Interviewer: The target is the bacterial mitomycin resistance protein: MQLANVGPATAGDLLLLGIRSLSELRGRDAFELYDALCRKTRERHDPCVIDVFLALVDHANGAPERPWWTYTAERKRLTARRAAGKPRR

The starting minibinder is: SSPAEVIAELQRGYDAVAESVQPDEDLRAVHRRGRDWLASLAALEASGDPANPVPPSDLRVLRAMLDHMQEKIKKLRQQ

In silico complex, binder last:
């Protein structure tokens, strides 16, 4: 458990989703991961969980590791685009 | 500093900013996530299990989260 953005809560979330390594996040969509988590647990989670998934997916796709809280603005922008029916760019 | 001492210092820091983060939804999320994580590490440390030491990297991230909140609070007070 050497990933800076993975504490106990995130590790548990990933396990529920069947994800055991960073490489399994390559090409995944953070919002789809969040939706799947909500379905698995039958509850809505804090939106910052999306920020964590954005950070992990970005890193898995080859970007340098960045703290999850630097993704909040991107999550809000993407949330607004999804509400307007625009695809992620 | 020992892991127990670092955890106690971080707990005091998170407690100190608890009221200041309340007006900001984003800071509330950082605070709550960090507080819960820190509580988990405190329990791990208290267990005294030598096979499962408190990871130093977790403590570094929790400190970075605290620093982030403190910087944002300072900026908000200056507006």

Designer: All structures and binding effects here are model predictions, and experiments might show something different.

Interviewer: Take A29G/Q70E. Binder A29, in helix 2, rests against target C48, while Q70, in helix 3, has no regular partner on the target. Is the prediction stronger binder, weaker binder, or no change?

Designer: Stronger binder, as predicted, so this becomes the best design so far. G29 only grazes target D46 and C48, and E70 stays out of contact. However, binder E25 now meets target P47, and binder D26 gains a salt bridge to target R75. Losing the methyl group may let helix 2 settle closer, though neither mutation is tested alone.

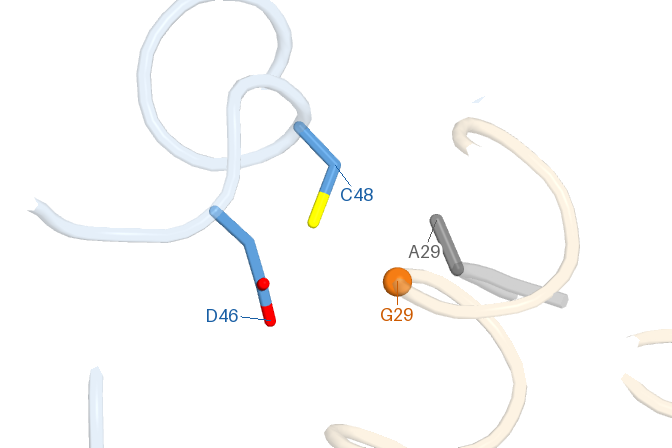
A29G beside target D46 and C48, with the old side chain in gray, the new one in orange and target residues in blue. Here and below, any dashes link polar atoms that lie close in one sampled model; the description keeps to bonds found in a majority of the models.

Interviewer: E25 now lies against target P47. Would E25D leave predicted binding unaffected?

Designer: No, predicted binding drops. D25 has no lasting contact with the target. Aspartate keeps the charge but is one carbon shorter, so reach seems to matter here.

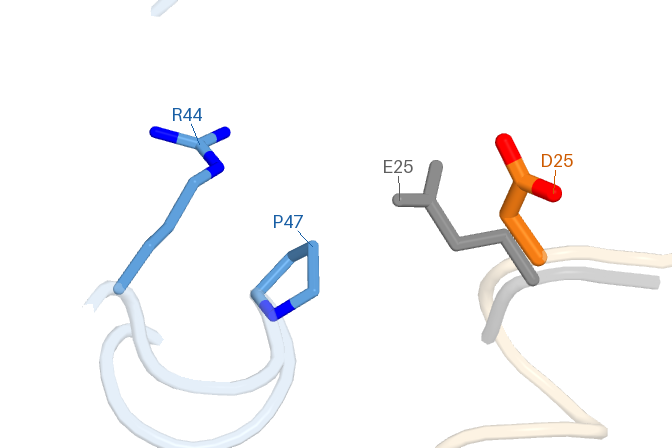
E25D with target R44 and P47.

Interviewer: In helix 2, V30 sits against target W68, and A39 makes no consistent contact. Is V30E/A39S likely to reinforce the interaction?

Designer: No, it is likely undermined. E30 just skims target C48, W68 and W69, and S39 remains uninvolved. A carboxylate probably suits this nonpolar patch poorly, although serine could also make the helix less stable.

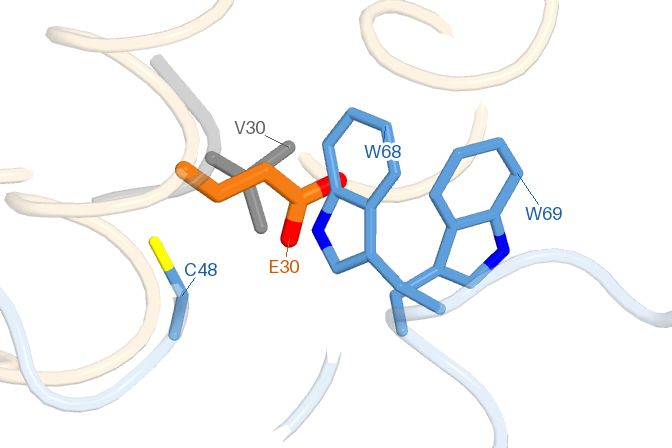
V30E with target C48, W68 and W69.

Interviewer: S40 brushes target P8, and H68, in binder helix 3, leans on target W69. Should S40N/H68W be considered a downgrade from the best design so far?

Designer: Yes, a large predicted downgrade. The binder can no longer be placed reliably, so there are no new contacts to read. Tryptophan may be too bulky beside target W69, but S40N could contribute.

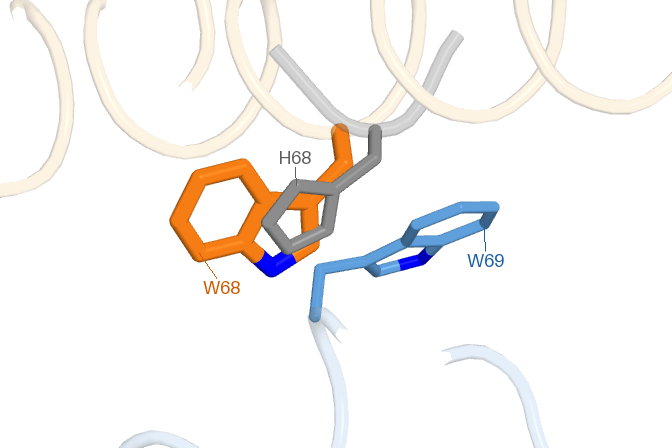
H68W with target W69.

Interviewer: D26 touches target T72 and forms salt bridges with R75 and K76, while binder R32 pairs with target D46. How would predicted binding shift with D26E/R32E?

Designer: It would likely weaken sharply, with no dependable bound structure. R32E puts a negative charge opposite target D46, which should repel it, and D26E lengthens a side chain engaged in two salt bridges. This mutant cannot separate the effects.

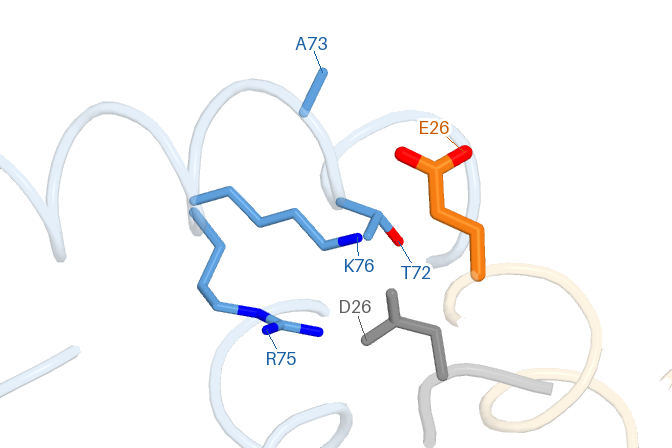
D26E with target T72, A73, R75 and K76.

Interviewer: R33, in helix 2, hydrogen-bonds to target T10 and lies along W68. D58, in helix 3, has no settled contact. Would R33H/D58E be expected to mature affinity?

Designer: No, it erodes predicted affinity. H33 keeps the contact with target W68 but loses the hydrogen bond, and E58 only brushes target V6 and P8. Histidine may offer too little in exchange for that bond, though either mutation could be responsible.

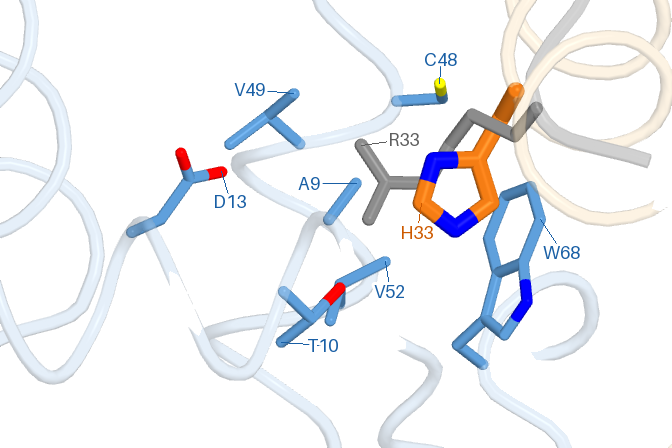
R33H with target A9, T10, D13, C48, V49, V52 and W68.

Interviewer: Consider D26E alone, at the aspartate that meets target T72, R75 and K76. Is it predicted stronger, weaker or unchanged?

Designer: Much weaker, and the predicted placement becomes unreliable. So this mutation is enough to do the damage without R32E. Since the charge is the same, the salt bridges probably depend on aspartate's shorter length.

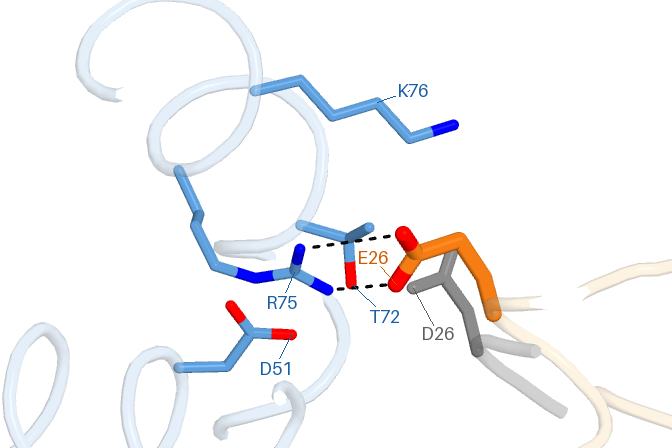
D26E with target D51, T72, R75 and K76.

Interviewer: R32 pairs with target D46, and V61, in helix 3, touches target W69. Is it true that R32Q/V61L leaves expected binding as it is?

Designer: No, expected binding falls steeply, and no convincing complex emerges. Neutral glutamine cannot form the salt bridge, and the larger leucine might crowd target W69. Either could account for the loss.

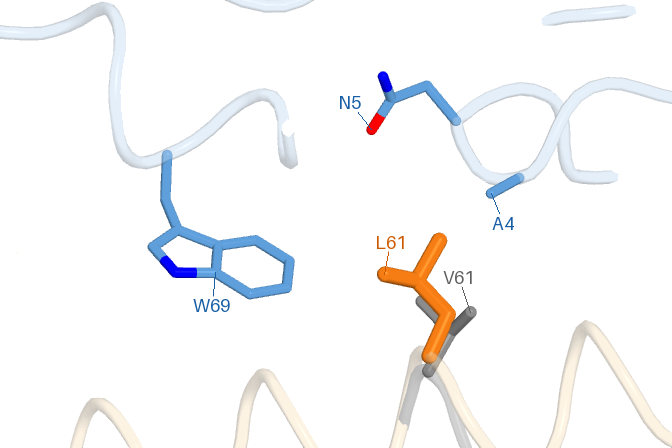
V61L with target A4, N5 and W69.

Interviewer: D26S/H68S replaces the binder's partner for target T72, R75 and K76, along with the histidine against target W69. Is the interaction likely to be reinforced?

Designer: No, likely badly undermined, leaving the binding arrangement uncertain. Serine has neither aspartate's charge nor histidine's ring surface, so two separate supports probably go at once.

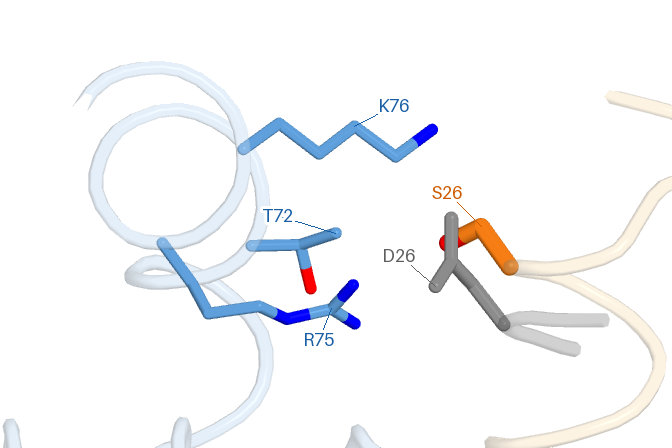
D26S with target T72, R75 and K76.

Interviewer: In helix 3, A64 touches target W69, and M65 touches both W68 and W69. Is A64K/M65E a downgrade?

Designer: Yes, a severe one in the prediction, which offers no trustworthy docking. Two charged groups now replace nonpolar ones at the target's tryptophan pair. Shielding those charges from water would be costly, which may explain the result.

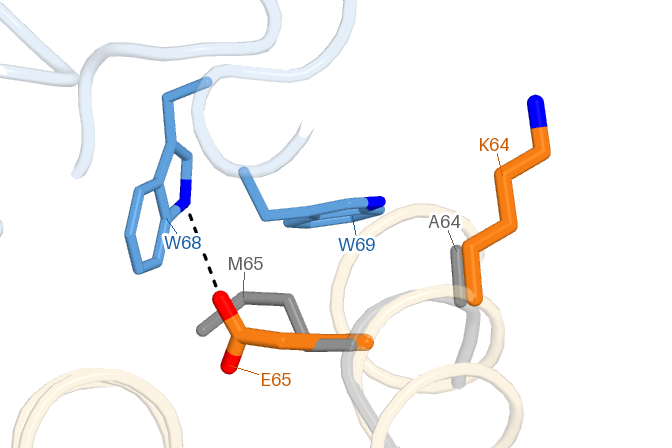
M65E and A64K with target W68 and W69.

Interviewer: How would modelled binding shift with R33L, replacing the arginine that bonds to target T10 and lies along W68?

Designer: It would probably strengthen greatly, and this is now the best design so far. L33 gives up the hydrogen bond but nestles against target C48 and W68. Binder W37 and V61 also gain contact with target N5. The site seems to value a well-fitting hydrophobic side chain above that bond, a fit histidine presumably cannot supply.

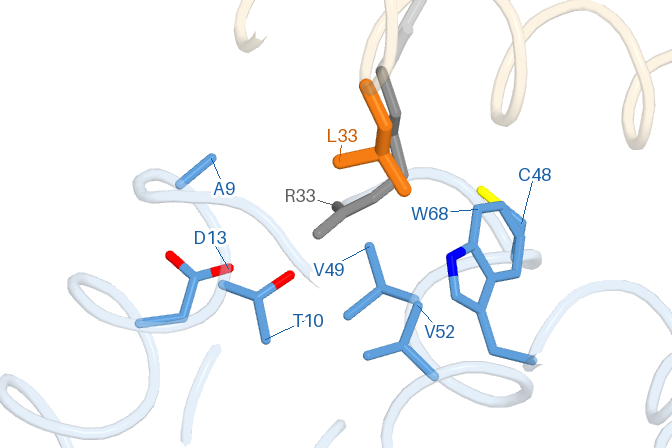
R33L with target A9, T10, D13, C48, V49, V52 and W68.

Interviewer: W37, in helix 2, covers the target stretch N5, V6, G7 and P8. Would W37M count as affinity maturation in the prediction?

Designer: No, predicted affinity erodes heavily. M37 merely grazes target G7 and A9. Binder L41 and D58 pick up target P8, but E25 loses target P47, D26 loses R75, and V61 loses W69. The broad, flat indole appears to position the whole binder in a way flexible methionine cannot.

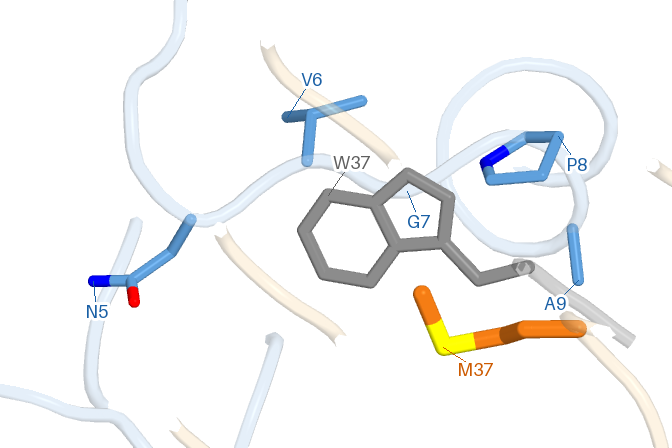
W37M with target N5, V6, G7, P8 and A9.

Interviewer: R32L/H68V changes the arginine paired with target D46 and the histidine on target W69. Which predicted bin: stronger, weaker or no change?

Designer: Far weaker, with no credible placement predicted. Leucine cannot complement an aspartate's charge, and valine may be too short to stand in for the ring. Their separate shares are unknown.

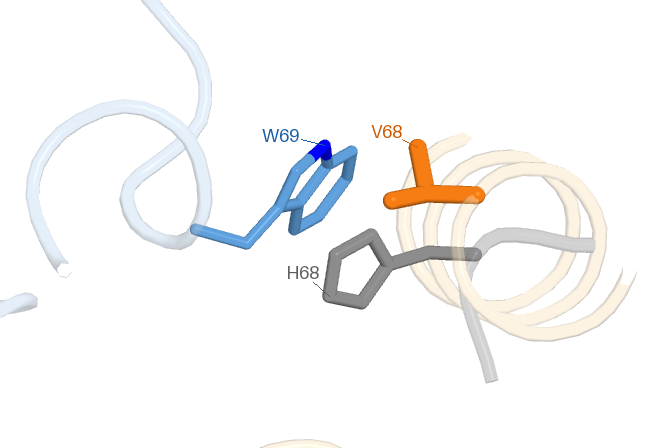
H68V with target W69.

Interviewer: V30 contacts target W68, while A51 sits in a binder loop without a regular target partner. Would V30M/A51D leave computed binding unaffected?

Designer: No, computed binding rises, and both mutations carry into the best design so far. M30 reaches target W68 and W69 together, while D51 makes no persistent contact. A longer nonpolar side chain plausibly suits the rings, consistent with glutamate faring poorly here, but a contribution from A51D cannot be excluded.

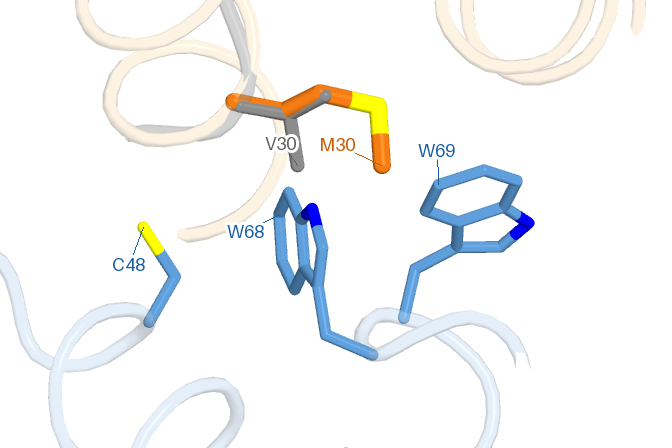
V30M with target C48, W68 and W69.

Interviewer: D26 bridges to target R75 and K76, and M65 rests on target W68 and W69. Is D26T/M65K likely to reinforce the interaction?

Designer: No, it is likely to undermine it severely, and the predicted complex is too uncertain to inspect. Threonine removes the negative charge, while lysine brings a positive one into a nonpolar contact. Both are plausible causes.

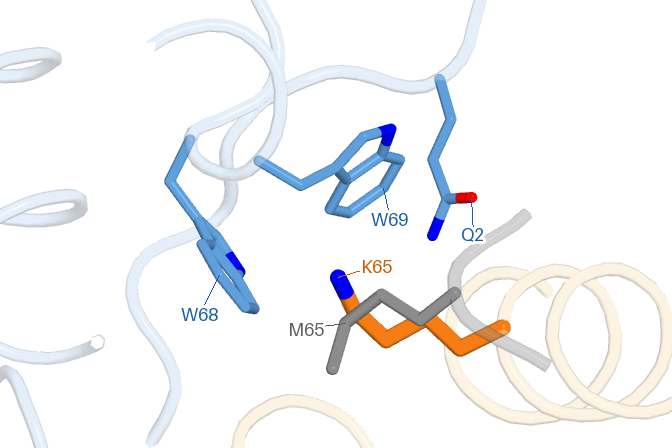
M65K with target Q2, W68 and W69.

Interviewer: With S40 lightly touching target P8, and M65 against target W68 and W69, should S40D/M65Q be considered a downgrade?

Designer: Yes, a predicted downgrade. D40 makes fuller contact with target P8, and Q65 keeps both tryptophans while adding a hydrogen bond to W68. Binder V61 gains target A4, but V61 and W37 lose target N5, and L33 loses C48. The pair may shift the binder enough that the new bond fails to repay the lost packing.

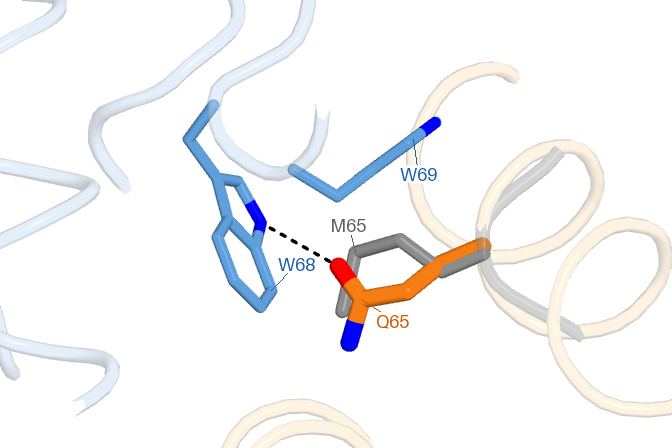
M65Q with target W68 and W69.

Interviewer: G29 grazes target D46 and C48, and M65 spans the target's two tryptophans. How would predicted binding shift with G29N/M65L?

Designer: It would likely weaken a great deal. L65 still touches both rings, N29 skims target D46, P47 and C48, and binder S57 gains a hydrogen bond to target Q2. Yet E25 loses target P47 and D26 loses R75, the very contacts that arrive with A29G/Q70E. That suggests a side chain at 29 holds the helix away, though leucine's branching may also matter.

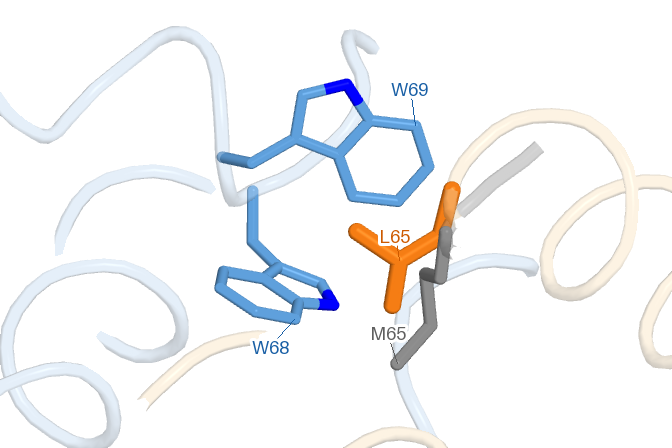
M65L with target W68 and W69.

Interviewer: W37 covers target N5 through P8, and A64 touches target W69. Is W37L/A64S expected to mature affinity?

Designer: No, expected affinity erodes markedly. S64 retains target W69, but L37 contacts only target A9. Binder D58 moves onto target G7 and P8, while E25, D26 and V61 lose the same partners as with W37M. That resemblance points to the missing indole, though A64S is not tested separately.

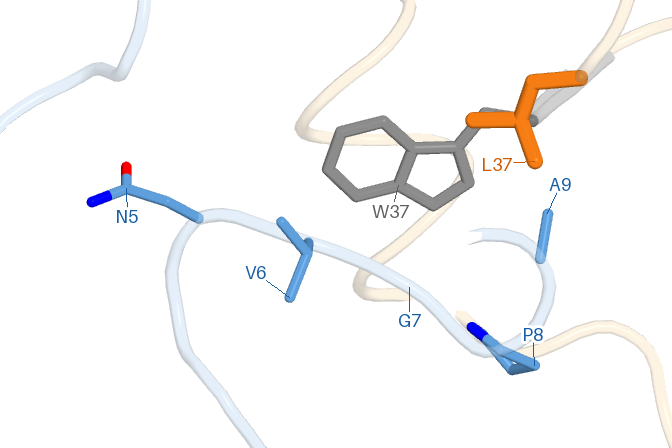
W37L with target N5, V6, G7, P8 and A9.

Interviewer: R32Y replaces the arginine that forms the salt bridge to target D46. Is the prediction stronger, weaker or no change?

Designer: Predicted to be much weaker. Y32 finds no stable partner. Binder V61 gains target A4, but E25 loses target P47, and W37 and V61 lose N5. This single mutation suggests that the salt bridge anchors the interface, which fits the losses in the mutants carrying glutamate, glutamine or leucine here.

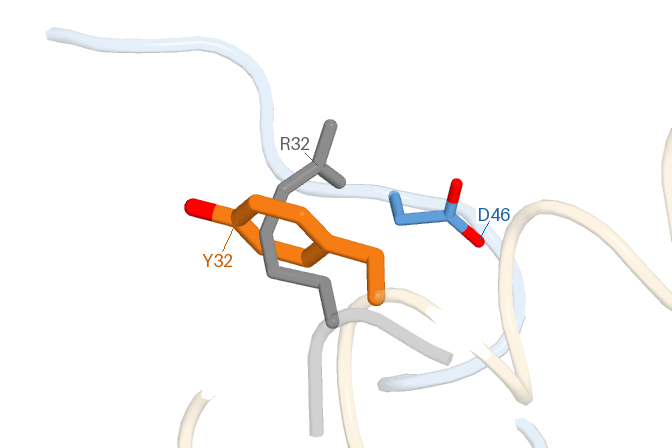
R32Y with target D46.

Interviewer: Which design comes out best overall?

Designer: The one carrying A29G/V30M/R33L/A51D/Q70E. Its interface is confidently modelled, and it is predicted to bind far better than the start.

Its sequence is: SSPAEVIAELQRGYDAVAESVQPDEDLRGMHRLGRDWLASLAALEASGDPDNPVPPSDLRVLRAMLDHMEEKIKKLRQQ

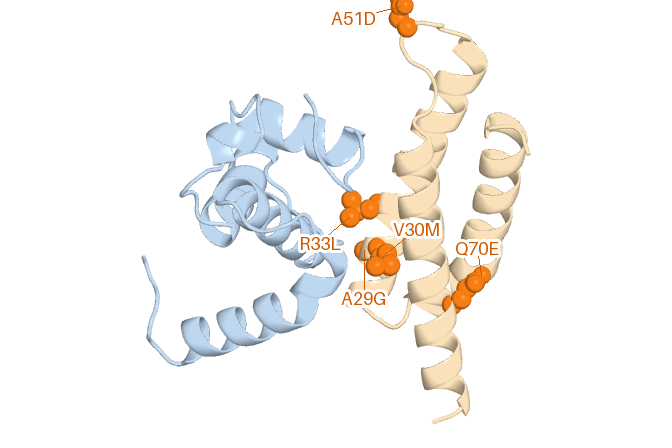
The whole final complex, with the target in pale blue, the binder in pale orange and side chains that differ from the start as orange spheres.

Interviewer: What does this target want from a binder?

Designer: The predictions favor a hydrophobic center with precisely placed charges beside it. On binder helix 2, they favor leucine at 33 against target C48 and W68, methionine at 30 across W68 and W69, and tryptophan at 37 over N5 through P8. On helix 3, V61, A64, M65 and H68 gather around target W69, with M65 also reaching W68 and V61 reaching N5.

For charges, they favor aspartate at binder 26 facing target R75 and K76, and arginine at 32 facing D46. Glutamate at 25 supplies the reach to target P47, and glycine at 29 probably leaves room for a close approach. The preferences at 29, 30 and along helix 3 are less certain, since they come from paired mutations.

The predictions argue against putting charges on the tryptophan pair, shrinking W37 or removing either charged anchor. Even swapping aspartate and glutamate is disfavored at 25 and 26, and a hydrogen bond seems a poor trade for good hydrophobic packing.